# Editing a nanobody against a tetratricopeptide repeat protein

A phenylalanine on a helix, with an aspartate one turn before it and an arginine one turn after, is the landmark of this largely helical site. The target is a tetratricopeptide repeat protein from an unclassified Mesorhizobium, possibly one domain of it, and the binder is a nanobody. Every structure and outcome here is computed, with no binding experiment behind it.

Target sequence: MTIGDYDGAIADYDKAIGLSPGVAKMRVDRGIVWMAKGDAKRAPADFDMAIQIDRNSPGGYFGRGLVQARAGDHDGAIANFNHAIKLYPNYADAYTFRGRSWEAKGNHKRAEADRKRALSLGAN

Starting nanobody: QVQLVESGGGLVRTGGSLRLSCAASGSSLILYTVKWYRQAPGLQREWIATIGLDGSTKYASSVEGRFTGSRENEETVYLYLNNLEPEDTAVYYCEVTLYRLRRSYWGQGTQVTVSS

The predicted pose of the binder on its target:
């Protein structure tokens, strides 16, 4: 079975966005699919649009941070993950990926702290 | 379309080691939770390991202490098989699940054969 029926997922989100264009979450989710496809233009465009739709969208800042981390901009990524966490302090995934950016910068102590925080928030 | 490929299987003697790989050609696995399964002849597919988005790992009791999952780069997730026994003989599969979207994909499998 092939990984990434991204075109099917994109088509579904295109339809959902057409029906409800003011829902920031749908842009975030489509941006995640564009990230998985490796589309360096469409993913950040969707995350930026999510923030334009809802300036308090923790998912939009999280997604922008993902784009920056993949591009090697770990300082920018951490700043965006910080913003997502400020908006939603229990955002386990924002801690997870901020920790990965700290690890990439060689800050193992902060990386470990973020991993522990993420586990405490999403550990079942 | 991107293919999920397991590799690294082979024939090894009891006590030997192998490193399995789960990779998506031309794509990153950074946003995927990765699970490893195996299926021995005539048996049902058995979950053996989960490697989470944060790199955390969880193992079935049958393999804990002998198998280690690892995210060493963005494109490949590894499963290190140590102290292999004939009972570990199976086709090994990875399943990946895209973050938030609950879409799962399977590879074709890689054969591990452990001789006595």
């Amino acid at each position: 079975m092939t990984i990434g029926d991204y075109d099917g997922a994109i088509a579904d989100y295109d339809k959902a966005i057409g029906l409800s264009p003011g829902v920031a979450k749908m842009r975030v989710d489509r941006g995640i699919v564009w990230m998985a496809k490796g589309d360096a233009k469409r993913a950040p465009a969707d995350f930026d649009m999510a923030i334009q739709i809802d300036r308090n969208s923790p998912g939009g800042y999280f997604g922008r941070g993902l784009v920056q981390a993949r591009a090697g901009d770990h300082d920018g990524a951490i700043a965006n993950f910080n913003h997502a966490i400020k908006l939603y302090p229990n955002y386990a995934d924002a801690y997870t990926f901020r920790g990965r950016s700290w690890e990439a910068k060689g800050n193992h102590k902060r990386a470990e702290a973020d991993r522990k925080r993420a586990l405490s928030l999403g550990a079942n | 379309q991107v293919q999920l490929v397991e590799s690294g299987g082979g024939l090894v003697r009891t006590g030997g080691s192998l490193r399995l790989s789960c990779a998506a050609s031309g794509s990153s696995l950074i946003l995927y939770t990765v699970k490893w399964y195996r299926q021995a002849p005539g048996l049902q597919r058995e979950w053996i390991a989960t490697i989470g988005l944060d790199g955390s790992t969880k193992y079935a009791s049958s393999v804990e202490g002998r198998f280690t999952g690892s995210r060493e780069n963005e494109e490949t997730v590894y499963l290190y098989l140590n102290n292999l026994e004939p009972e570990d003989t199976a086709v090994y599969y990875c399943e990946v699940t895209l973050y938030r979207l609950r879409r799962s994909y399977w590879g074709q499998g890689t054969q591990v054969t452990v001789s006595s």

Residues are numbered sequentially along each chain, not by an antibody scheme. All edits are to the nanobody, and each mutant is built on and compared with the baseline, the best design so far.

## Mutant 1: D54E, R100K, L101R

D54E lengthens an acid in CDR2, while R100K and L101R alter CDR3. The starting nanobody cannot be reliably placed on the target, so the old residues have no known partners. What is the predicted effect on binding?

Result: Negative. The mutant cannot be placed either, and none of the three edits can be singled out.

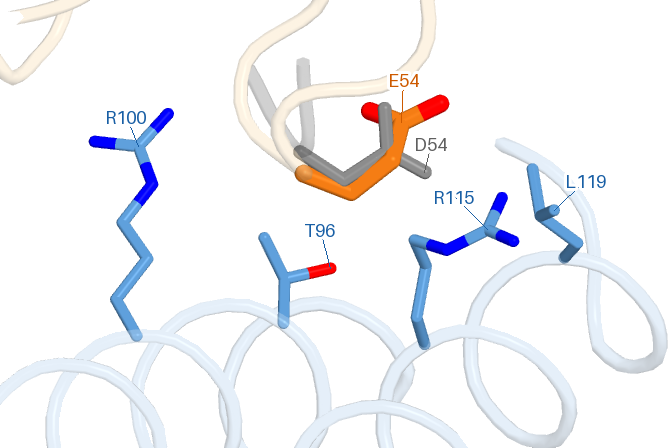
D54E near target T96, R100, R115 and L119, with the old side chain gray, the new one orange and target residues blue. These views use one predicted model apiece and draw its polar contacts as dashes; the discussion ignores those that don't recur across predictions.

## Mutant 2: L31F

L31F makes a CDR1 leucine, whose contacts are unknown, aromatic. In which direction does it push predicted binding?

Result: Downward. The pose stays uncertain, so no contact explains the loss.

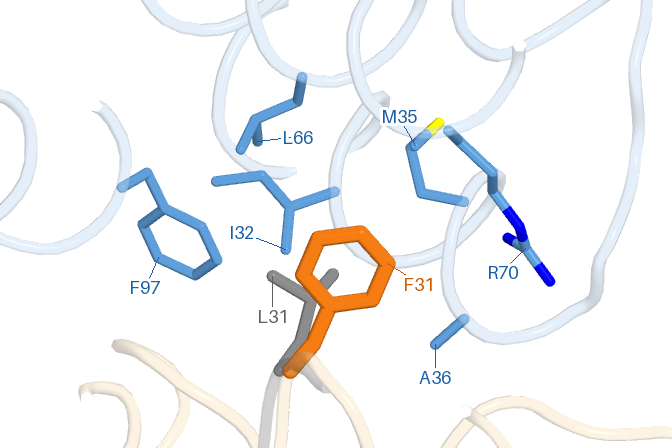
L31F near target I32, M35, L66 and F97.

## Mutant 3: D54R

D54R reverses the charge at a CDR2 position that still has no defined partner. Is this mutant worth pursuing for predicted binding?

Result: Not for binding, which is about unchanged. Without a dependable pose, this says little about which charge the target prefers here.

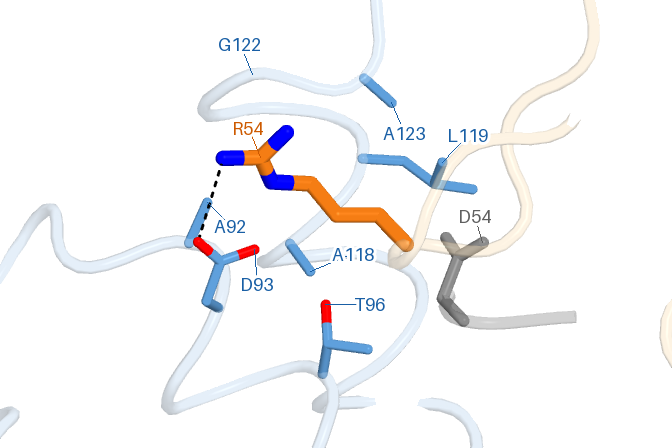
D54R near target D93, T96 and L119.

## Mutant 4: Y32F

Y32F removes the hydroxyl from a CDR1 tyrosine whose surroundings are unresolved. How would you characterise the predicted outcome?

Result: Essentially unchanged binding. The nanobody still has no settled position, and the starting design remains the baseline.

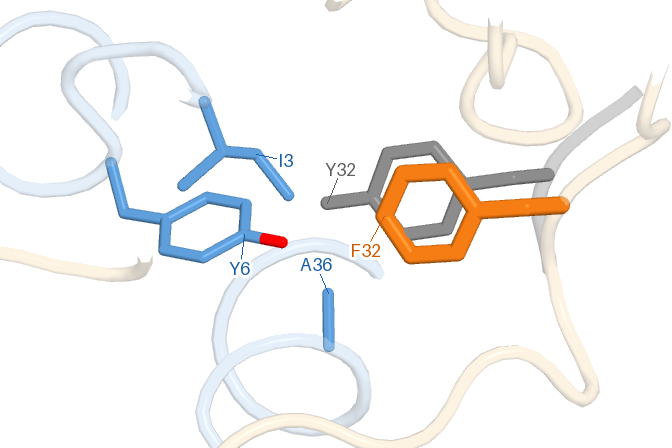
Y32F near target I3, Y6 and A36.

## Mutant 5: L98R

L98R puts a long, charged side chain in place of a CDR3 leucine with no assigned contacts. What is its predicted effect on binding?

Result: Negative. Losing a hydrophobic side chain may matter, but there is no trustworthy pose to check that against.

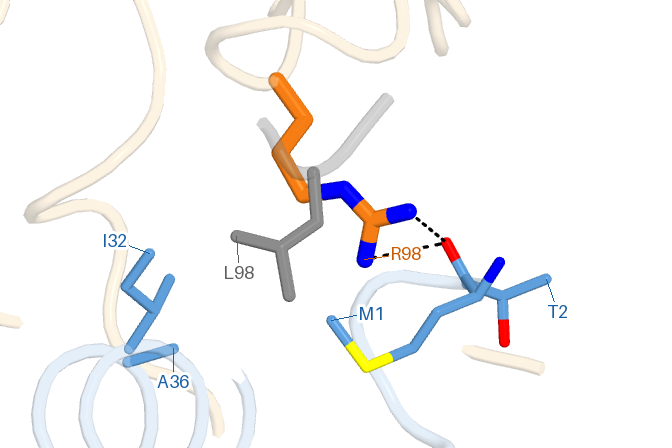
L98R near target M1, T2, I32 and A36.

## Mutant 6: Y99L

Y99L trades a CDR3 tyrosine, also without known contacts, for a smaller aliphatic residue. Which way does predicted binding move?

Result: Upward, and this mutant becomes the baseline. A credible pose appears, with L99 resting against target I32 and F97. Leucine probably fits between these nonpolar side chains better than a long ring with a polar tip.

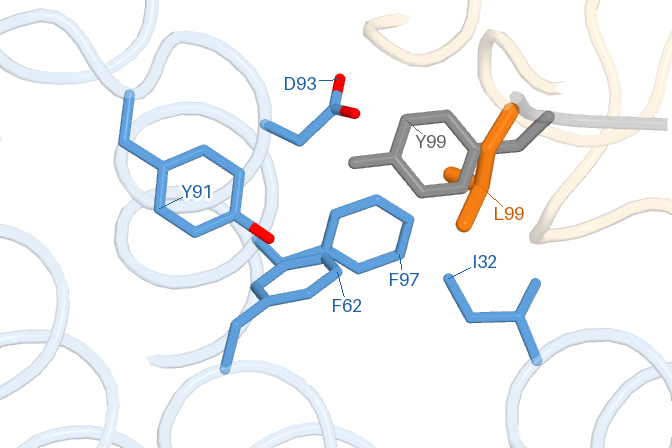
Y99L near target I32, F62 and F97.

## Mutant 7: S27L, G52D, S104G

In the baseline, the nanobody's S27 (CDR1) hydrogen-bonds to the backbone of target A36, G52 (CDR2) grazes target N124, and S104 (CDR3) has no lasting partner. Do the predictions make S27L, G52D and S104G worth pursuing together?

Result: No, the mutant is predicted to bind worse, and its pose becomes uncertain. Leucine lacks serine's hydrogen-bonding hydroxyl, but the added acid or the more flexible CDR3 could equally be responsible.

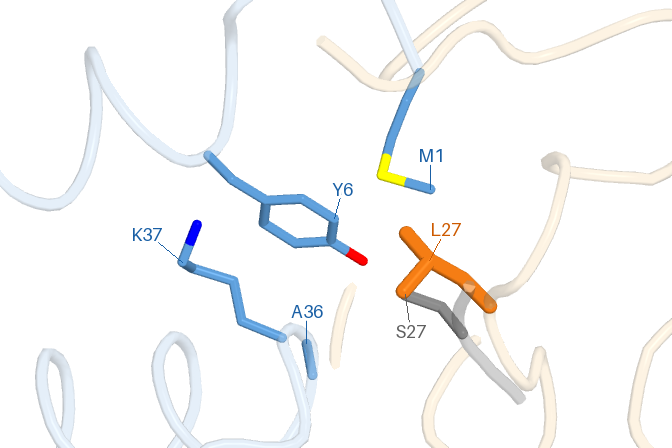
S27L near target Y6, A36 and K37.

## Mutant 8: L99S

L99S puts a small polar residue in place of the CDR3 leucine that lies against target I32 and F97. How would you describe the predicted outcome?

Result: Impaired binding, with no reliable placement. Serine is probably too short and polar to cover that hydrophobic surface.

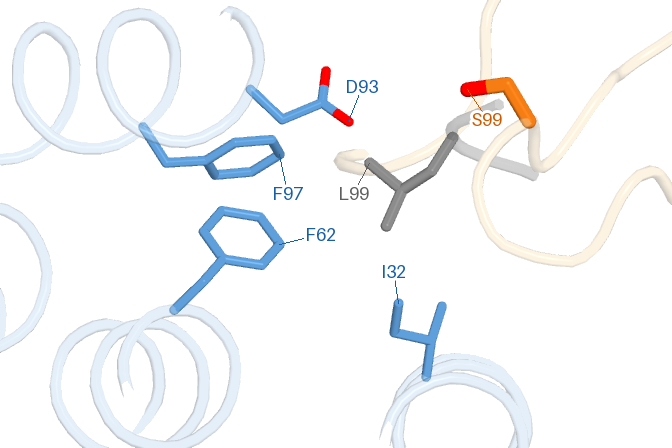
L99S laid onto the baseline's pose, near target I32, F62 and F97.

## Mutant 9: S28E, G52T, R100S

The nanobody's S28 (CDR1) has no steady partner, and G52 only brushes target N124. Its R100 (CDR3) forms a salt bridge with target D93, hydrogen-bonds to the G122 backbone and touches A123. What is the predicted effect of S28E, G52T and R100S together?

Result: Strongly negative. The pose is no longer dependable. Serine cannot reproduce arginine's reach or charge, though the other two edits may share the blame.

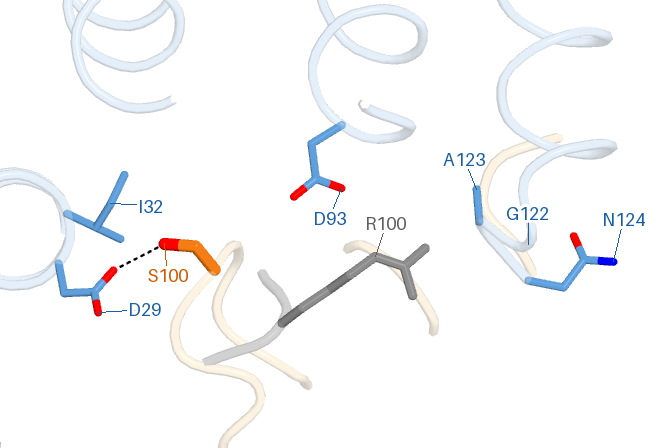
R100S near target D93, G122 and A123.

## Mutant 10: R100K

R100K, now alone, keeps the positive charge of the nanobody arginine that engages target D93, G122 and A123. In which direction does it push predicted binding?

Result: Nowhere; it stays about level. K100 only skims target D93 and G122. The salt bridge and hydrogen bond disappear at little cost, which suggests that neither is essential from this position.

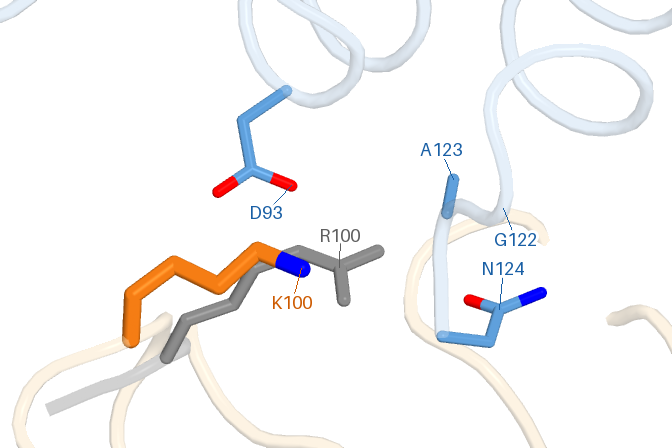
R100K near target D93, G122 and A123.

## Mutant 11: L98K

The nanobody's L98, in CDR3, now lies against target I32, V33 and A36. Is L98K worth pursuing for predicted binding?

Result: No, it is predicted to bind far worse, and it cannot be placed with confidence. The nonpolar patch probably offers nothing to compensate a charge, a reading that also fits the earlier L98R.

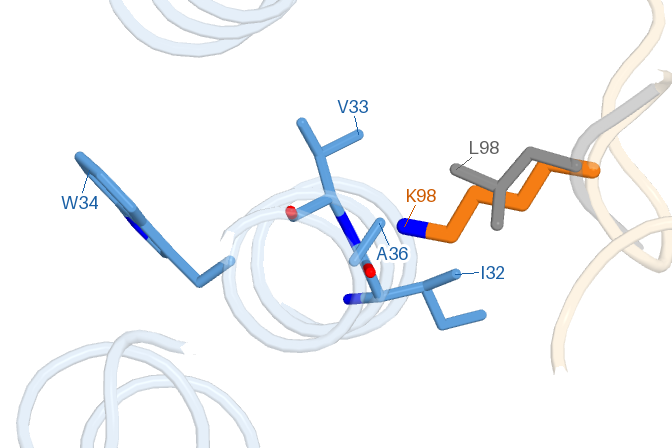
L98K laid onto the baseline's pose, near target I32, V33 and A36.

## Mutant 12: Y32F, R100P, Y105D

The nanobody's Y32 hydrogen-bonds to target Y6, its R100 engages target D93, G122 and A123, and its Y105 (CDR3) covers target I3 and G4. How would you characterise the predicted outcome of Y32F, R100P and Y105D?

Result: Impaired binding. F32 loses the hydrogen bond and touches target I3, P100 meets target I32 and F62, and D105 keeps only target I3.

Elsewhere, nanobody D54 and E74 gain salt bridges with target R115 and R70, and L53 reaches target T96. However, nanobody I30, L98 and L99 lose hold of target R100, V33 and I32, respectively. The disturbed hydrophobic packing may outweigh the new charge pairs, but no single edit can be blamed.

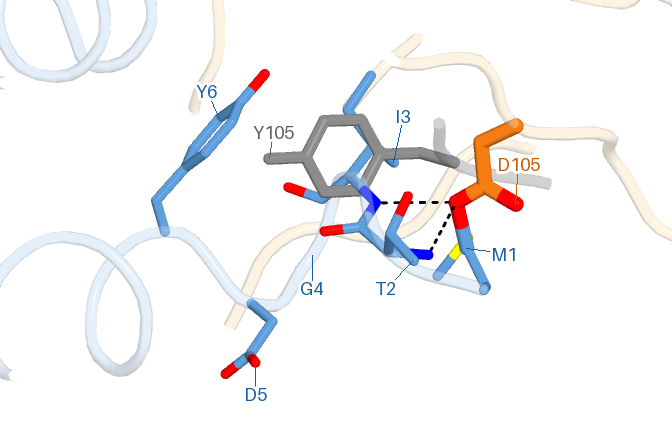
Y105D near target I3, G4, D5 and Y6.

## Mutant 13: D54N

D54N swaps the CDR2 aspartate, which touches target R115, for a neutral amide of similar size. What is its predicted effect?

Result: Positive, so D54N joins Y99L in the baseline. N54 sits against target T96, while the nanobody's R100 loses its hydrogen bond to the backbone of target G122. An amide may be easier to bury than an acid, but the contacts do not clearly explain the gain.

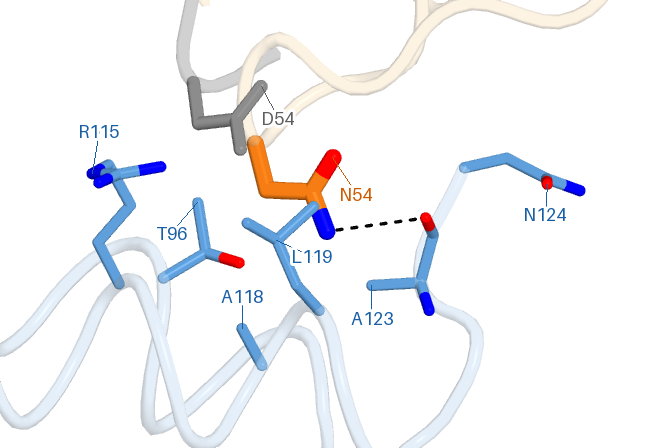
D54N near target T96, R115 and L119.

## Mutant 14: L99P

L99P places proline at the CDR3 position that contacts target I32 and F97. Which way does it push predicted binding?

Result: Sharply downward, and the pose becomes unreliable. Proline has less reach than leucine and constrains the backbone, so it may both uncover the patch and distort the loop.

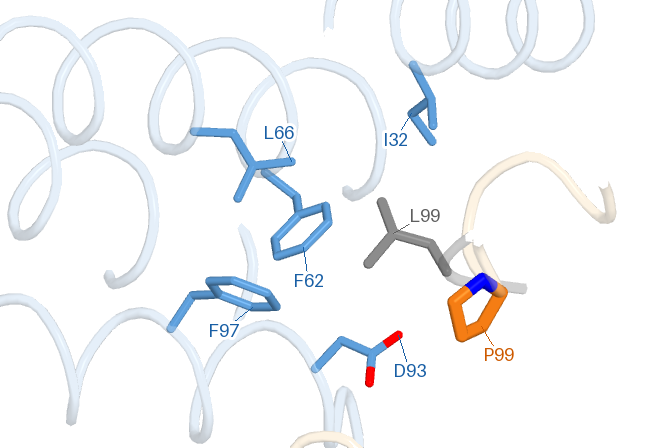
L99P laid onto the baseline's pose, near target I32, F62 and F97.

## Mutant 15: R100H

The nanobody's R100 still lies against target D93 and forms a salt bridge with it. Is R100H worth pursuing for predicted binding?

Result: Not for binding; the prediction is about the same. H100 hydrogen-bonds to target D29 instead. As with lysine, this position seems able to give up the salt bridge.

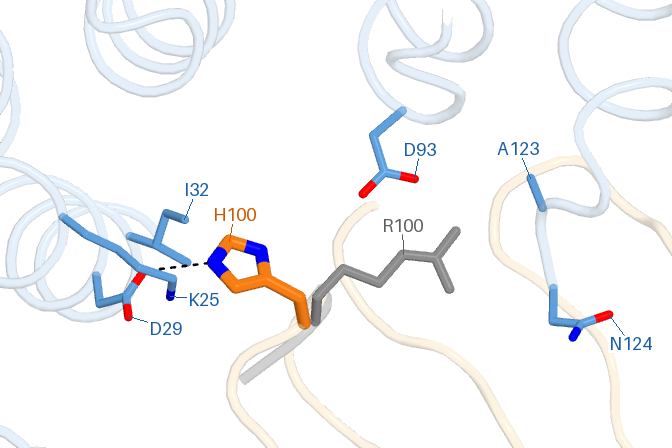
R100H near target D29, I32 and D93.

## Mutant 16: L31Y, G52N, R100Y

The nanobody's L31 touches target L66 and F97, G52 grazes target N124, and R100 pairs with target D93. How would you describe the predicted outcome of L31Y, G52N and R100Y?

Result: Improved binding, and all three edits enter the baseline. Y31 lies against target M35 and F97, and N52 lightly meets target A123 and N124. Y100 contacts target I32 and D29, hydrogen-bonding to the latter.

The framework also shifts along the target's N-terminus. Nanobody Q1 meets target I3, while W106 and Q108 gain hydrogen bonds with target T2 and M1. Nanobody V2 and L4 release target I3, and I30 loses its packing against target R100. Tyrosine's ring and hydroxyl plausibly suit a border between nonpolar and acidic surface, but the credit belongs to the set.

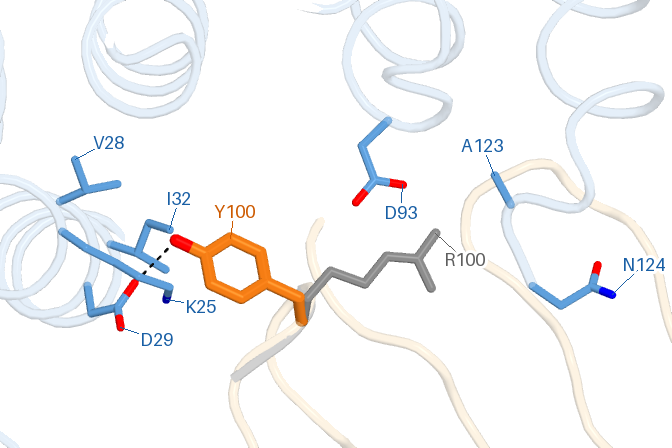
R100Y near target D29, I32 and D93.

## Mutant 17: N52H

N52H puts a ring at the CDR2 position that just reaches target A123 and N124. What is its predicted effect on binding?

Result: Neutral, so N52 stays. H52 sits more closely against both residues, and both it and nanobody T33 hydrogen-bond to the backbone of target N124. Nanobody Q108 loses its bond to target M1. Extra contacts with a probably mobile chain end may be worth little.

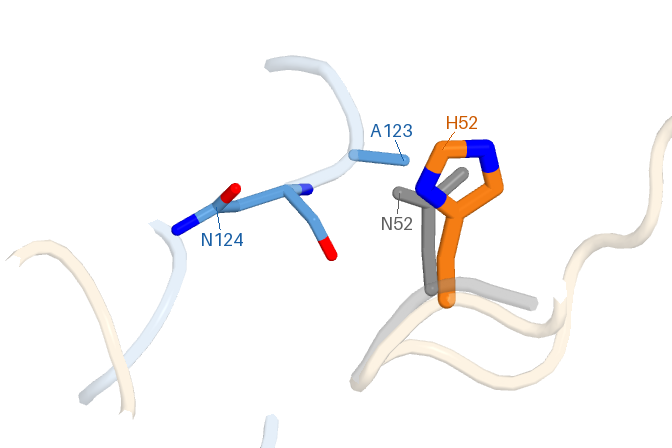
N52H near target A123 and N124.

## Mutant 18: L53R

The nanobody's L53, in CDR2, hydrogen-bonds through its backbone to target R100. In which direction does L53R push predicted binding?

Result: Strongly upward, and this is the new baseline. R53 forms a salt bridge with target D93 and touches N124.

Nanobody I30 trades a backbone hydrogen bond to target R100 for packing against that residue and F97. Nanobody E74 gains a salt bridge with target R100, while R71 no longer holds its like charge close to it. Nanobody L98 loses contact with target V33. The gain likely reflects better charge matching on both sides of target F97, including a new partner for D93, whose earlier bridge went with R100Y.

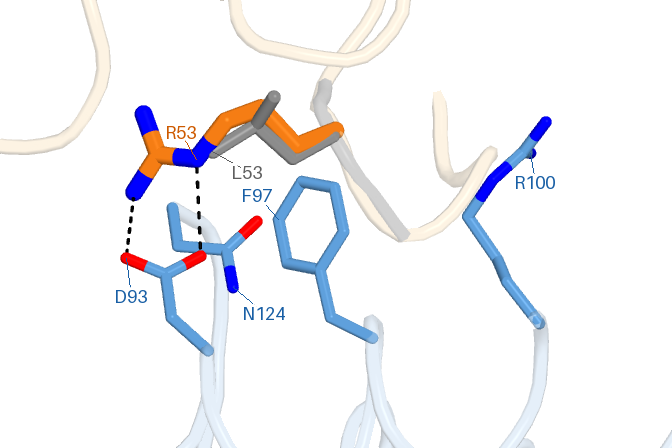
L53R near target D93, F97, R100 and N124.

## Mutant 19: S56K, Y100I, R103Y

The nanobody's S56 (CDR2) brushes target L119, and its Y100 hydrogen-bonds to target D29 and touches I32. Its R103 (CDR3) lies on target A9 and forms a salt bridge with D12. Do the predictions make S56K, Y100I and R103Y worth pursuing?

Result: No, the mutant is predicted to bind far worse. K56 rests on target L119, I100 merely grazes target D93, and Y103 contacts target A9 and Y13. Nanobody N52 gains a hydrogen bond to the backbone of target A123. Leaving target D12 and D29 without these partners is a plausible cause, though the edits cannot be separated.

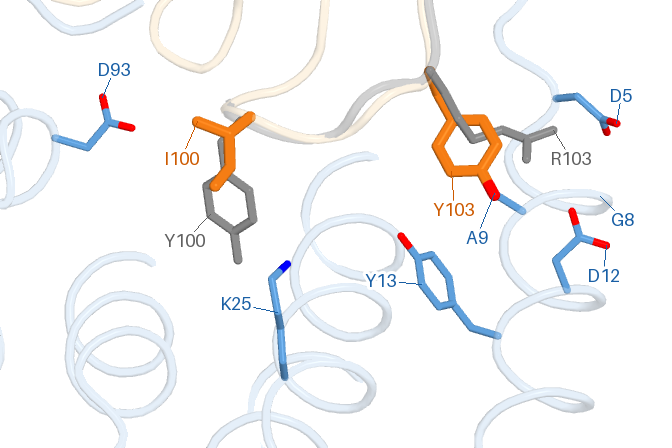
R103Y and Y100I near target A9, D12, Y13 and D93.

## The best design

Mutant 18 is the best overall, carrying L31Y, G52N, L53R, D54N, Y99L and R100Y. It is predicted to bind far better than the start, with a confidently modelled interface.

Final nanobody: QVQLVESGGGLVRTGGSLRLSCAASGSSLIYYTVKWYRQAPGLQREWIATINRNGSTKYASSVEGRFTGSRENEETVYLYLNNLEPEDTAVYYCEVTLLYLRRSYWGQGTQVTVSS

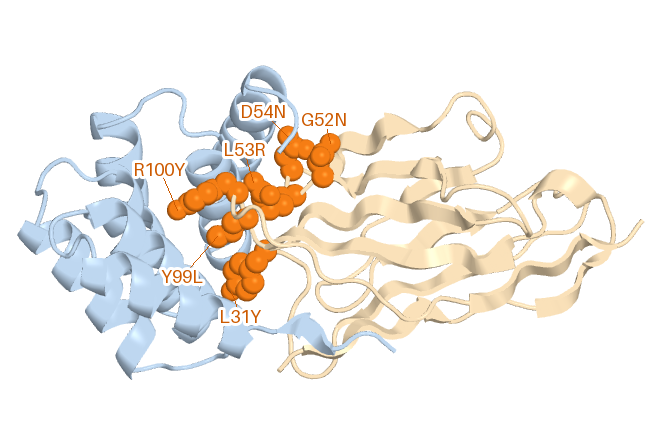
The whole final complex, with the target pale blue, the nanobody pale orange and side chains that differ from the start as orange spheres.

## What this target wants

The predictions favor a hydrophobic centre. Nanobody L98 covers target I32 and A36, L99 meets target I32, F62 and F97, and I30 and Y31 also lean on target F97. Leucine is favored over tyrosine, serine and proline at position 99, and over positive charge at 98.

Around that centre, they favor matched charges and hydrogen bonds. The clearest case is arginine at nanobody position 53, facing target D93. Neutral asparagine is favored over aspartate at 54, where it finally meets target L119, G122 and N124. The best design also pairs nanobody E74 with target R100, R103 with target D12, Y100 with target D29 and Y32 with target Y6, although none of these pairings is tested alone. Nanobody Y105 and the framework hold the target's N-terminal stretch.

Nanobody position 100 tolerates lysine or histidine in place of arginine, and histidine at 52 adds contacts without predicted benefit. Above all, the predictions favor keeping charge away from nanobody position 98, and small polar residues or proline away from 99.